Mutating a minibinder against FlhC from Arsenophonus nasoniae

The target was FlhC, a transcriptional regulator of flagellar genes, or possibly one domain of it. The site was a mostly helical surface bordered by loops and a little strand, and the 69-residue binder lay against it with its second and third helices.

Target sequence: MLLIMPDEAGLAVEMIKLGFRKAIILSEIPSLSSSAFDCLKNEAGLSGNGYDEKRLRRLKKVNRVFVDDNLKKHGSLFLYVYLIMASNPKNKMNIEELVSAYSSYRELYNVHCNSYNDTLKSEMIDANMAWQIATAYRSDVIDLVGCFYCRNKYMYLTCNADTVCNMKCAFCGKSHY

Starting binder: SAERAYQRALRVLRERYPATTPRQRRISRNIAEFLQFVVGLTKQYTDDEEEIFRFLEKVIDIILKRLRQ

Predicted complex (target, then binder):
């Protein structure tokens, strides 16, 4: 028996299908208990191939995206879409906006791969990293900056970290130095 | 040309998302900037104007579908 509103159940199922970890889903849908989550997952038939927490990586710090040019490119693409969708991305996260943005990002990526036979499919950021990027943006840990050369926006760490990889444009490869 | 494809896509955006409020105008501007970004990515794979335009049109549909929800 589900003890939550139908729209919350639908959101939880969508988040499961997208690959969000249970911990994130429970944190973003406070009315959903762990047992209700398990019941909902089983009732929706999402056990097995569609969802496997053991294959989901532990939550990684957003910094991991900045050591790989392809992940930085994809993170930047996702963040751009998120900033279009989010009404107030510096305030408390609206998880529905994040889910819409990540779903749009996945669909854009899939259309791109289908159109151009692109091997970037294996480099797509997962839902948990998307949540980390949105959280980091809210906390001013990351931001978008326009490249002086190609004008594409790429994400960077706002701290005084080593800037060699951080301030390199994810798209044209030129540094802002 | 990719520029013609972009201008055609901007026309489609204006038709399908008529921006009448300050918030809607900001969103429309952000989408237009994103389409320019996508053109830059797509040019790495094709120079064909019609192909680029159809891809941009699909991008508009994907974003507007979820934005209206």
């Amino acid at each position: 028996m589900l003890l939550i509103m139908p729209d919350e159940a639908g959101l939880a199922v969508e988040m499961i299908k997208l690959g969000f970890r249970k911990a994130i889903i429970l944190s973003e849908i406070p009315s959903l208990s762990s047992s209700a989550f398990d019941c909902l997952k089983n009732e929706a038939g999402l056990s097995g191939n569609g969802y496997d927490e053991k294959r989901l990586r532990r939550l990684k710090k957003v910094n991991r995206v900045f050591v790989d040019d392809n992940l930085k490119k994809h993170g930047s693409l996702f963040l751009y879409v998120y900033l279009i969708m989010a009404s107030n991305p510096k305030n408390k996260m609206n998880i529905e906006e994040l889910v819409s943005a990540y779903s749009s990002y996945r669909e854009l990526y899939n259309v791109h791969c289908n159109s151009y036979n692109d091997t970037l499919k294996s480099e797509m950021i997962d839902a948990n990293m998307a949540w980390q990027i949105a959280t980091a943006y809210r906390s001013d840990v990351i931001d978008l900056v326009g490249c002086f050369y190609c004008r594409n926006k790429y994400m960077y760490l706002t701290c005084n970290a080593d800037t060699v990889c951080n301030m390199k444009c994810a798209f044209c490869g030129k540094s802002h130095y | 040309s990719a520029e013609r494809a972009y201008q055609r896509a901007l026309r489609v955006l204006r038709e399908r998302y008529p921006a009448t409020t300050p918030r809607q105008r900001r969103i429309s501007r952000n989408i237009a900037e994103f389409l320019q970004f996508v053109v830059g990515l797509t040019k790495q794979y094709t120079d064909d104007e019609e192909e680029i335009f159809r891809f941009l049109e699909k991008v508009i549909d994907i974003i507007l579908k979820r934005l209206r929800q």

All structures and outcomes here were computed, and no affinity was measured. Each step was made on the best design so far, which I call the baseline, and compared with it. Mutations are always in the binder, and target residues are labelled as such.

The first step was F34W. F34, on helix 2, sat among the target's L77, Y80, V81, I84 and L108. In a word, the prediction was worse, and by a lot. Tryptophan reached the same residues, but helix 3 lost contacts with target S100, S104 and E107. The larger ring probably crowded this hydrophobic patch and disturbed the neighbouring helix.

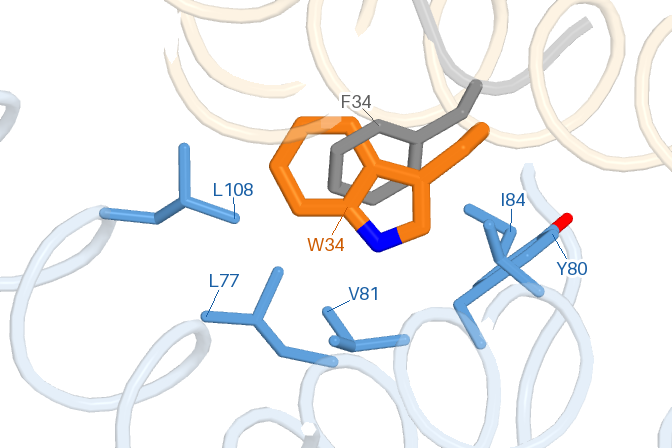
F34W beside target L77, Y80, V81, I84 and L108, with the old side chain gray, the new one orange and target residues blue. In every panel, a dashed line is a polar contact in that particular model; the description keeps to bonds found in a majority of the models.

Step two combined N30F and K65M. N30, on helix 2, grazed target Y80 and I84, while K65, on helix 3, formed a salt bridge with target E107. This sequence was predicted to bind more loosely. F30 found target L83, but M65 had no lasting contact, and binder R66 left target S100. Losing the charge pair may have outweighed the new packing, though neither mutation was tested alone.

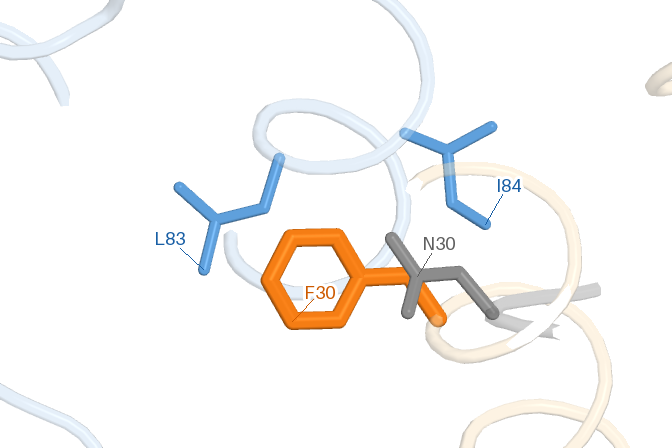
N30F with target L83 and I84.

Next came E51Y and L67V, both on helix 3. E51 had only brushed target Y116, and L67 target I84 and M85. What the pair produced in the model was weaker binding. Y51 lay against target S115 and Y116 and hydrogen-bonded to S115, while the shorter V67 fell out of contact. The contacts don't readily explain this, since the gains looked larger than the loss.

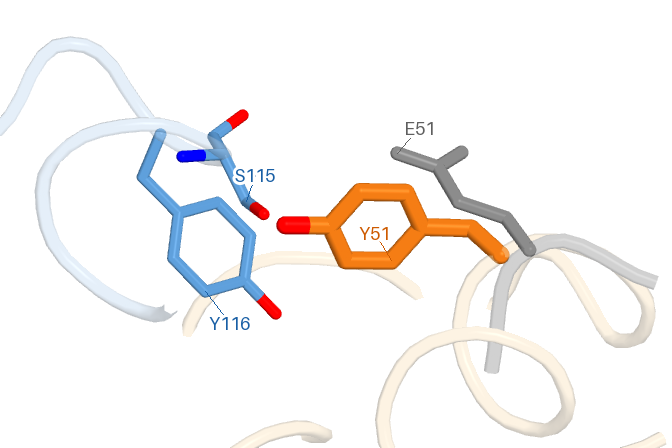
E51Y with target S115 and Y116.

Step four was K65R, changing the lysine paired with target E107. With this mutation, predicted engagement was essentially preserved, and the baseline stayed. Arginine kept the salt bridge, suggesting that either positive side chain could serve.

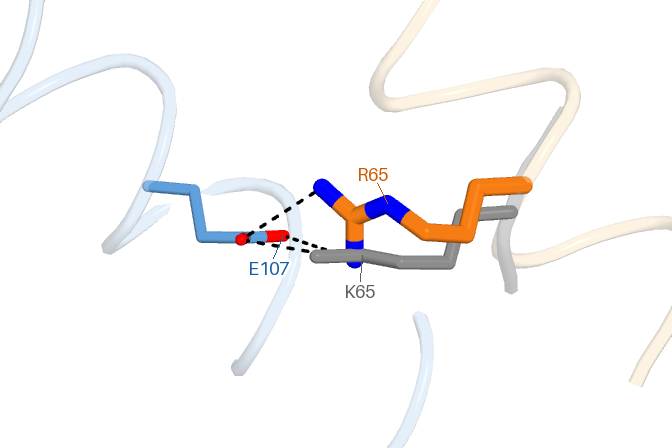
K65R with target E107.

Step five paired Y45I with I62K. Y45, on helix 2, rested on target H112 and Y116 and hydrogen-bonded to target D118. I62, on helix 3, lay against target S104, E107 and L108. The computed consequence for complex formation was a large loss. No reliable binding arrangement emerged, so there were no new contacts to inspect. Removing an aromatic ring and putting a charge beside a leucine could each have hurt.

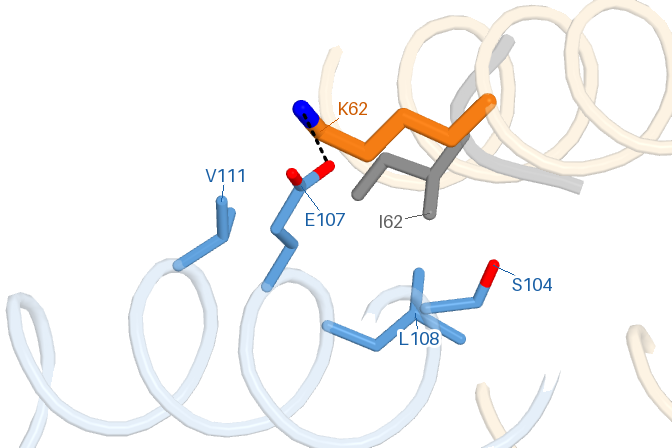
I62K with target S104, E107, L108 and V111.

Step six made F55V and R66Y on helix 3. F55 touched target V111 and H112. R66 lay along target M85, S100, S103 and S104, with a salt bridge to target E107. My one-word summary of the prediction would be better, and both mutations entered the baseline. V55 only skimmed target Y116. Y66 covered the arginine's patch, packed against and hydrogen-bonded to target E107, and made a backbone hydrogen bond with target S100. A broad ring with a polar tip plausibly suited this mixed surface, although this step could not divide the credit.

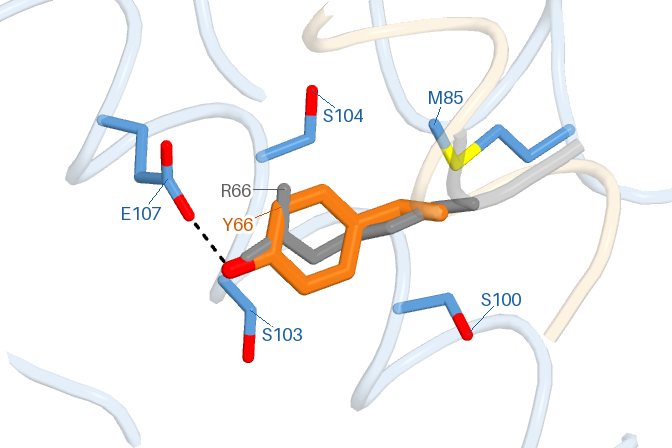
R66Y with target M85, S100, S103, S104 and E107.

Step seven combined R26Q with Y66R. R26, on helix 2, had no persistent partner, while Y66 covered the patch just described. The resulting sequence was expected to hold the target less tightly. Q26 made no steady contact either. R66 recovered its salt bridge, but the tyrosine's hydrogen bonds went, as did a contact between binder L67 and target M85. That made position 66 the likelier cause.

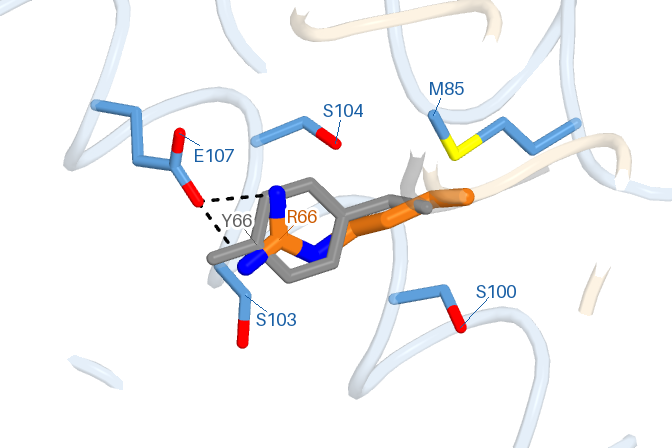
Y66R, made alongside R26Q, with target M85, S100, S103, S104 and E107.

Step eight was Y66R alone, again removing the ring from between target M85 and E107. It produced weaker predicted binding. Arginine paired with target E107 but no longer packed on target M85. This isolated the preference for tyrosine with V55 present, and suggested that the ring's packing and hydrogen bonding were worth more than the salt bridge.

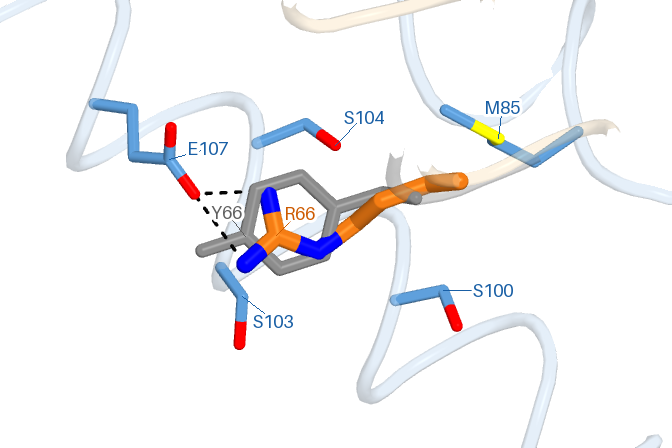
Y66R alone, with target M85, S100, S103, S104 and E107.

Step nine was S1G, at the binder's N-terminus, where serine had no regular target contact. Modelled engagement held roughly steady, and the mutation was not kept. Glycine made no steady contact either, presumably being too far from the site to matter.

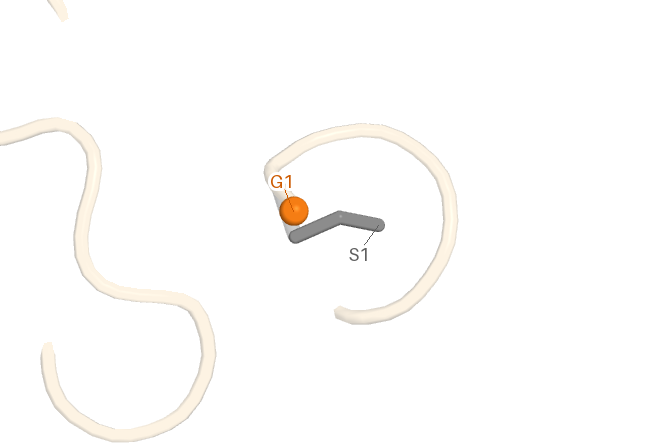
S1G, with no target residue close enough to draw.

Step ten, I62V, shortened the side chain resting on target S104, E107 and L108. It made little difference to predicted complex formation, so I62 stayed. Valine kept the same partners, and the extra carbon of isoleucine was apparently dispensable.

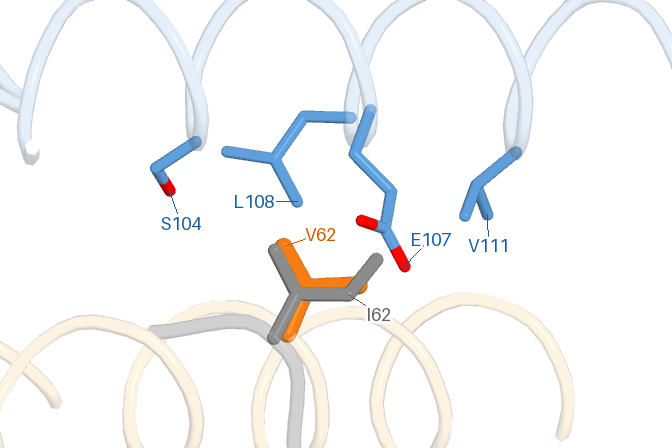
I62V with target S104, E107, L108 and V111.

Step eleven was F34L. In this baseline, F34 contacted target L77, Y80, V81, I84 and L108, with a backbone hydrogen bond to Y80. The computed verdict, in a word, was better, and L34 was carried forward. Leucine kept only the packing on target Y80, V81 and I84, but its neighbours adjusted. Binder N30 hydrogen-bonded to the backbone of target L83, E33 traded a backbone hydrogen bond for packing on target Y80, and F37 exchanged target N152 for K73. Considering the tryptophan result too, I suspect a smaller side chain let helix 2 settle more comfortably.

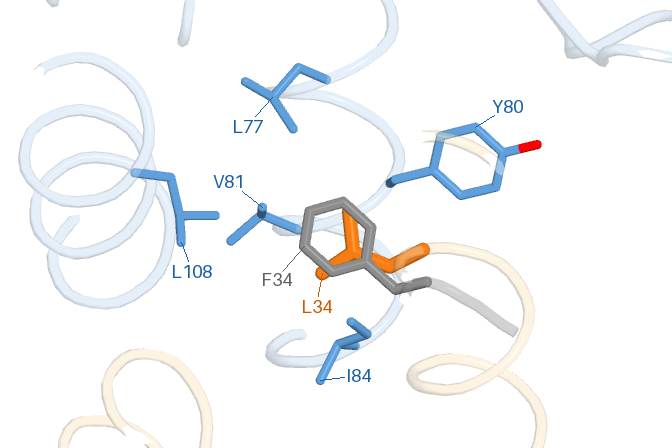
F34L with target L77, Y80, V81, I84 and L108.

Step twelve combined L34Y and L67Q. L34 sat on target Y80, V81 and I84, and L67 now packed on target I84 and M85. This sequence was predicted to bind far more loosely. Y34 extended to target L108, while Q67 hardly met its partners. Helix 2 gained some contacts farther along, but binder N30, I31 and E33 lost theirs with target L83, I84 and Y80, respectively. Renewed crowding at 34 and a polar group at 67 were both plausible causes.

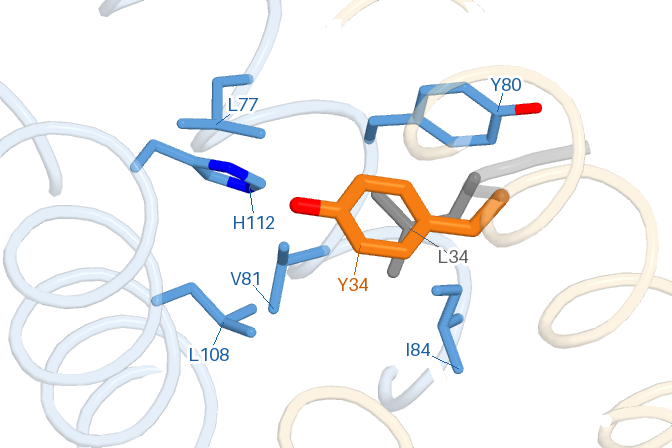
L34Y with target L77, Y80, V81, I84, L108 and H112.

Step thirteen was E33D on helix 2, where glutamate touched target Y80 and formed a salt bridge with target K153. What came out was virtually unaltered predicted binding, and the baseline stood. Aspartate maintained both interactions, so length seemed to matter little.

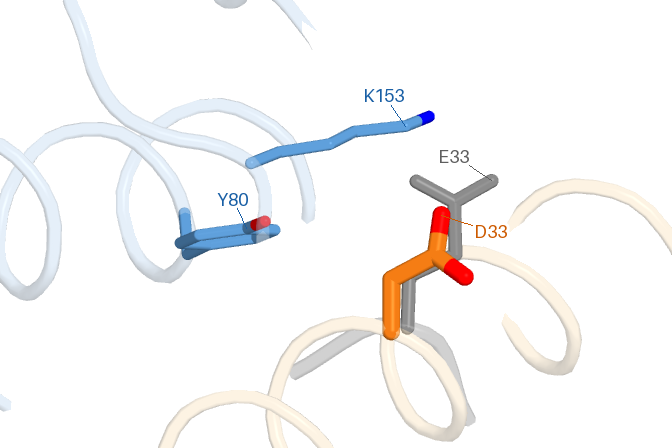
E33D with target Y80 and K153.

Step fourteen paired G40D with I62P. G40, on helix 2, lightly touched target N152 and F171, and I62 lay on target S104, E107 and L108. With these mutations, expected engagement was severely impaired. The binder shifted, D40 found no stable partner, and P62 sat by target S100, S103 and S104, away from L108. Proline lacks the backbone NH a helix needs and may have distorted helix 3, but the aspartate could also have contributed.

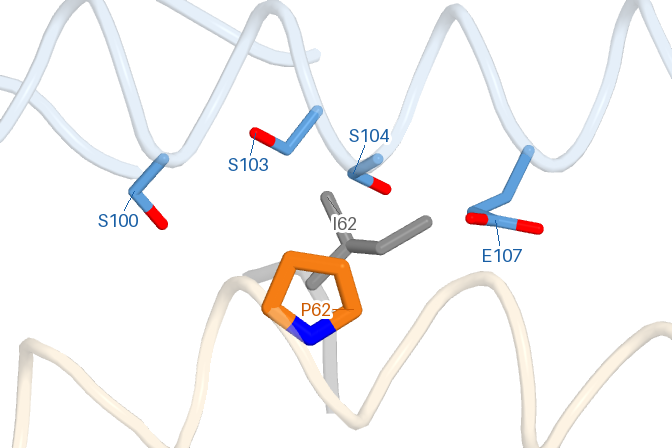
I62P with target S100, S103, S104 and E107, the old binder overlaid on the new pose.

Step fifteen made E33K and Y45F. E33 touched target Y80 and paired with target K153, while Y45 lay on target H112 and Y116 and hydrogen-bonded to target D118. The modelled consequence for the complex was no real difference, and neither was adopted. Both polar links disappeared, but both positions kept their packing. Unless the effects offset each other, those links contributed little.

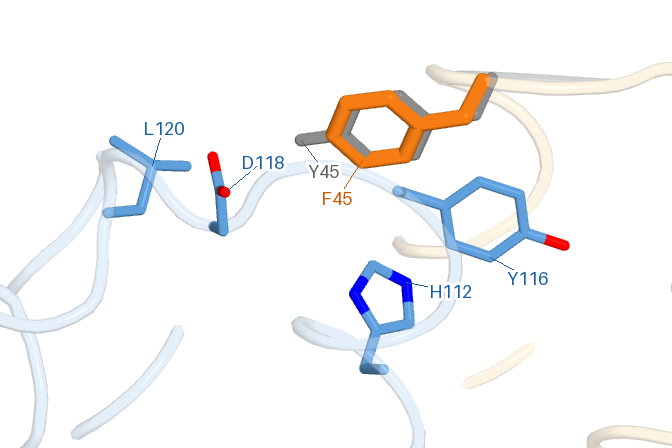
Y45F with target H112, Y116, D118 and L120.

The best design overall was the one from step eleven, carrying F34L, F55V and R66Y. It had a confidently modelled interface and was predicted to bind far better than the start.

Final binder: SAERAYQRALRVLRERYPATTPRQRRISRNIAELLQFVVGLTKQYTDDEEEIFRVLEKVIDIILKYLRQ

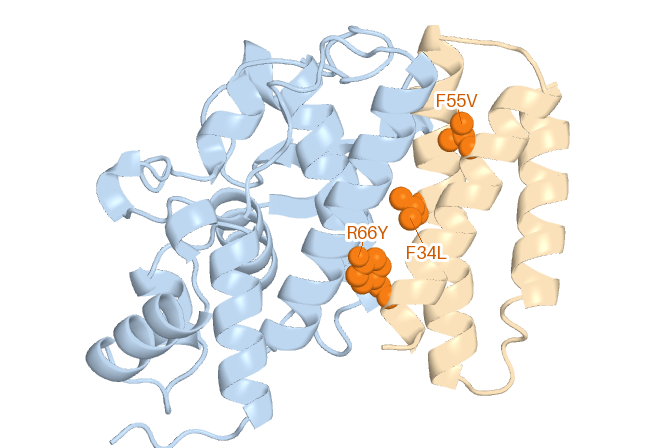
The final complex, with the target pale blue, the binder pale orange and the side chains that differ from the start as orange spheres.

For this target, the predictions favored hydrophobic packing of the right size. On helix 2, that meant leucine at 34 against target Y80, V81 and I84, in preference to a bulky aromatic. Binder I31 and F37 flanked it, though neither was varied. At 45, either tyrosine or phenylalanine appeared to suit target H112 and Y116, and the charge at 33 seemed flexible.

On helix 3, they favored tyrosine over arginine at 66, spanning target M85 to E107. Position 62 accepted isoleucine or valine against target L108, and 65 accepted lysine or arginine opposite target E107. Valine at 55 was never isolated as a benefit. I would keep leucine at 67 and avoid lysine or proline at 62, remembering that those warnings came from paired mutations. More contacts did not reliably mean better predicted binding.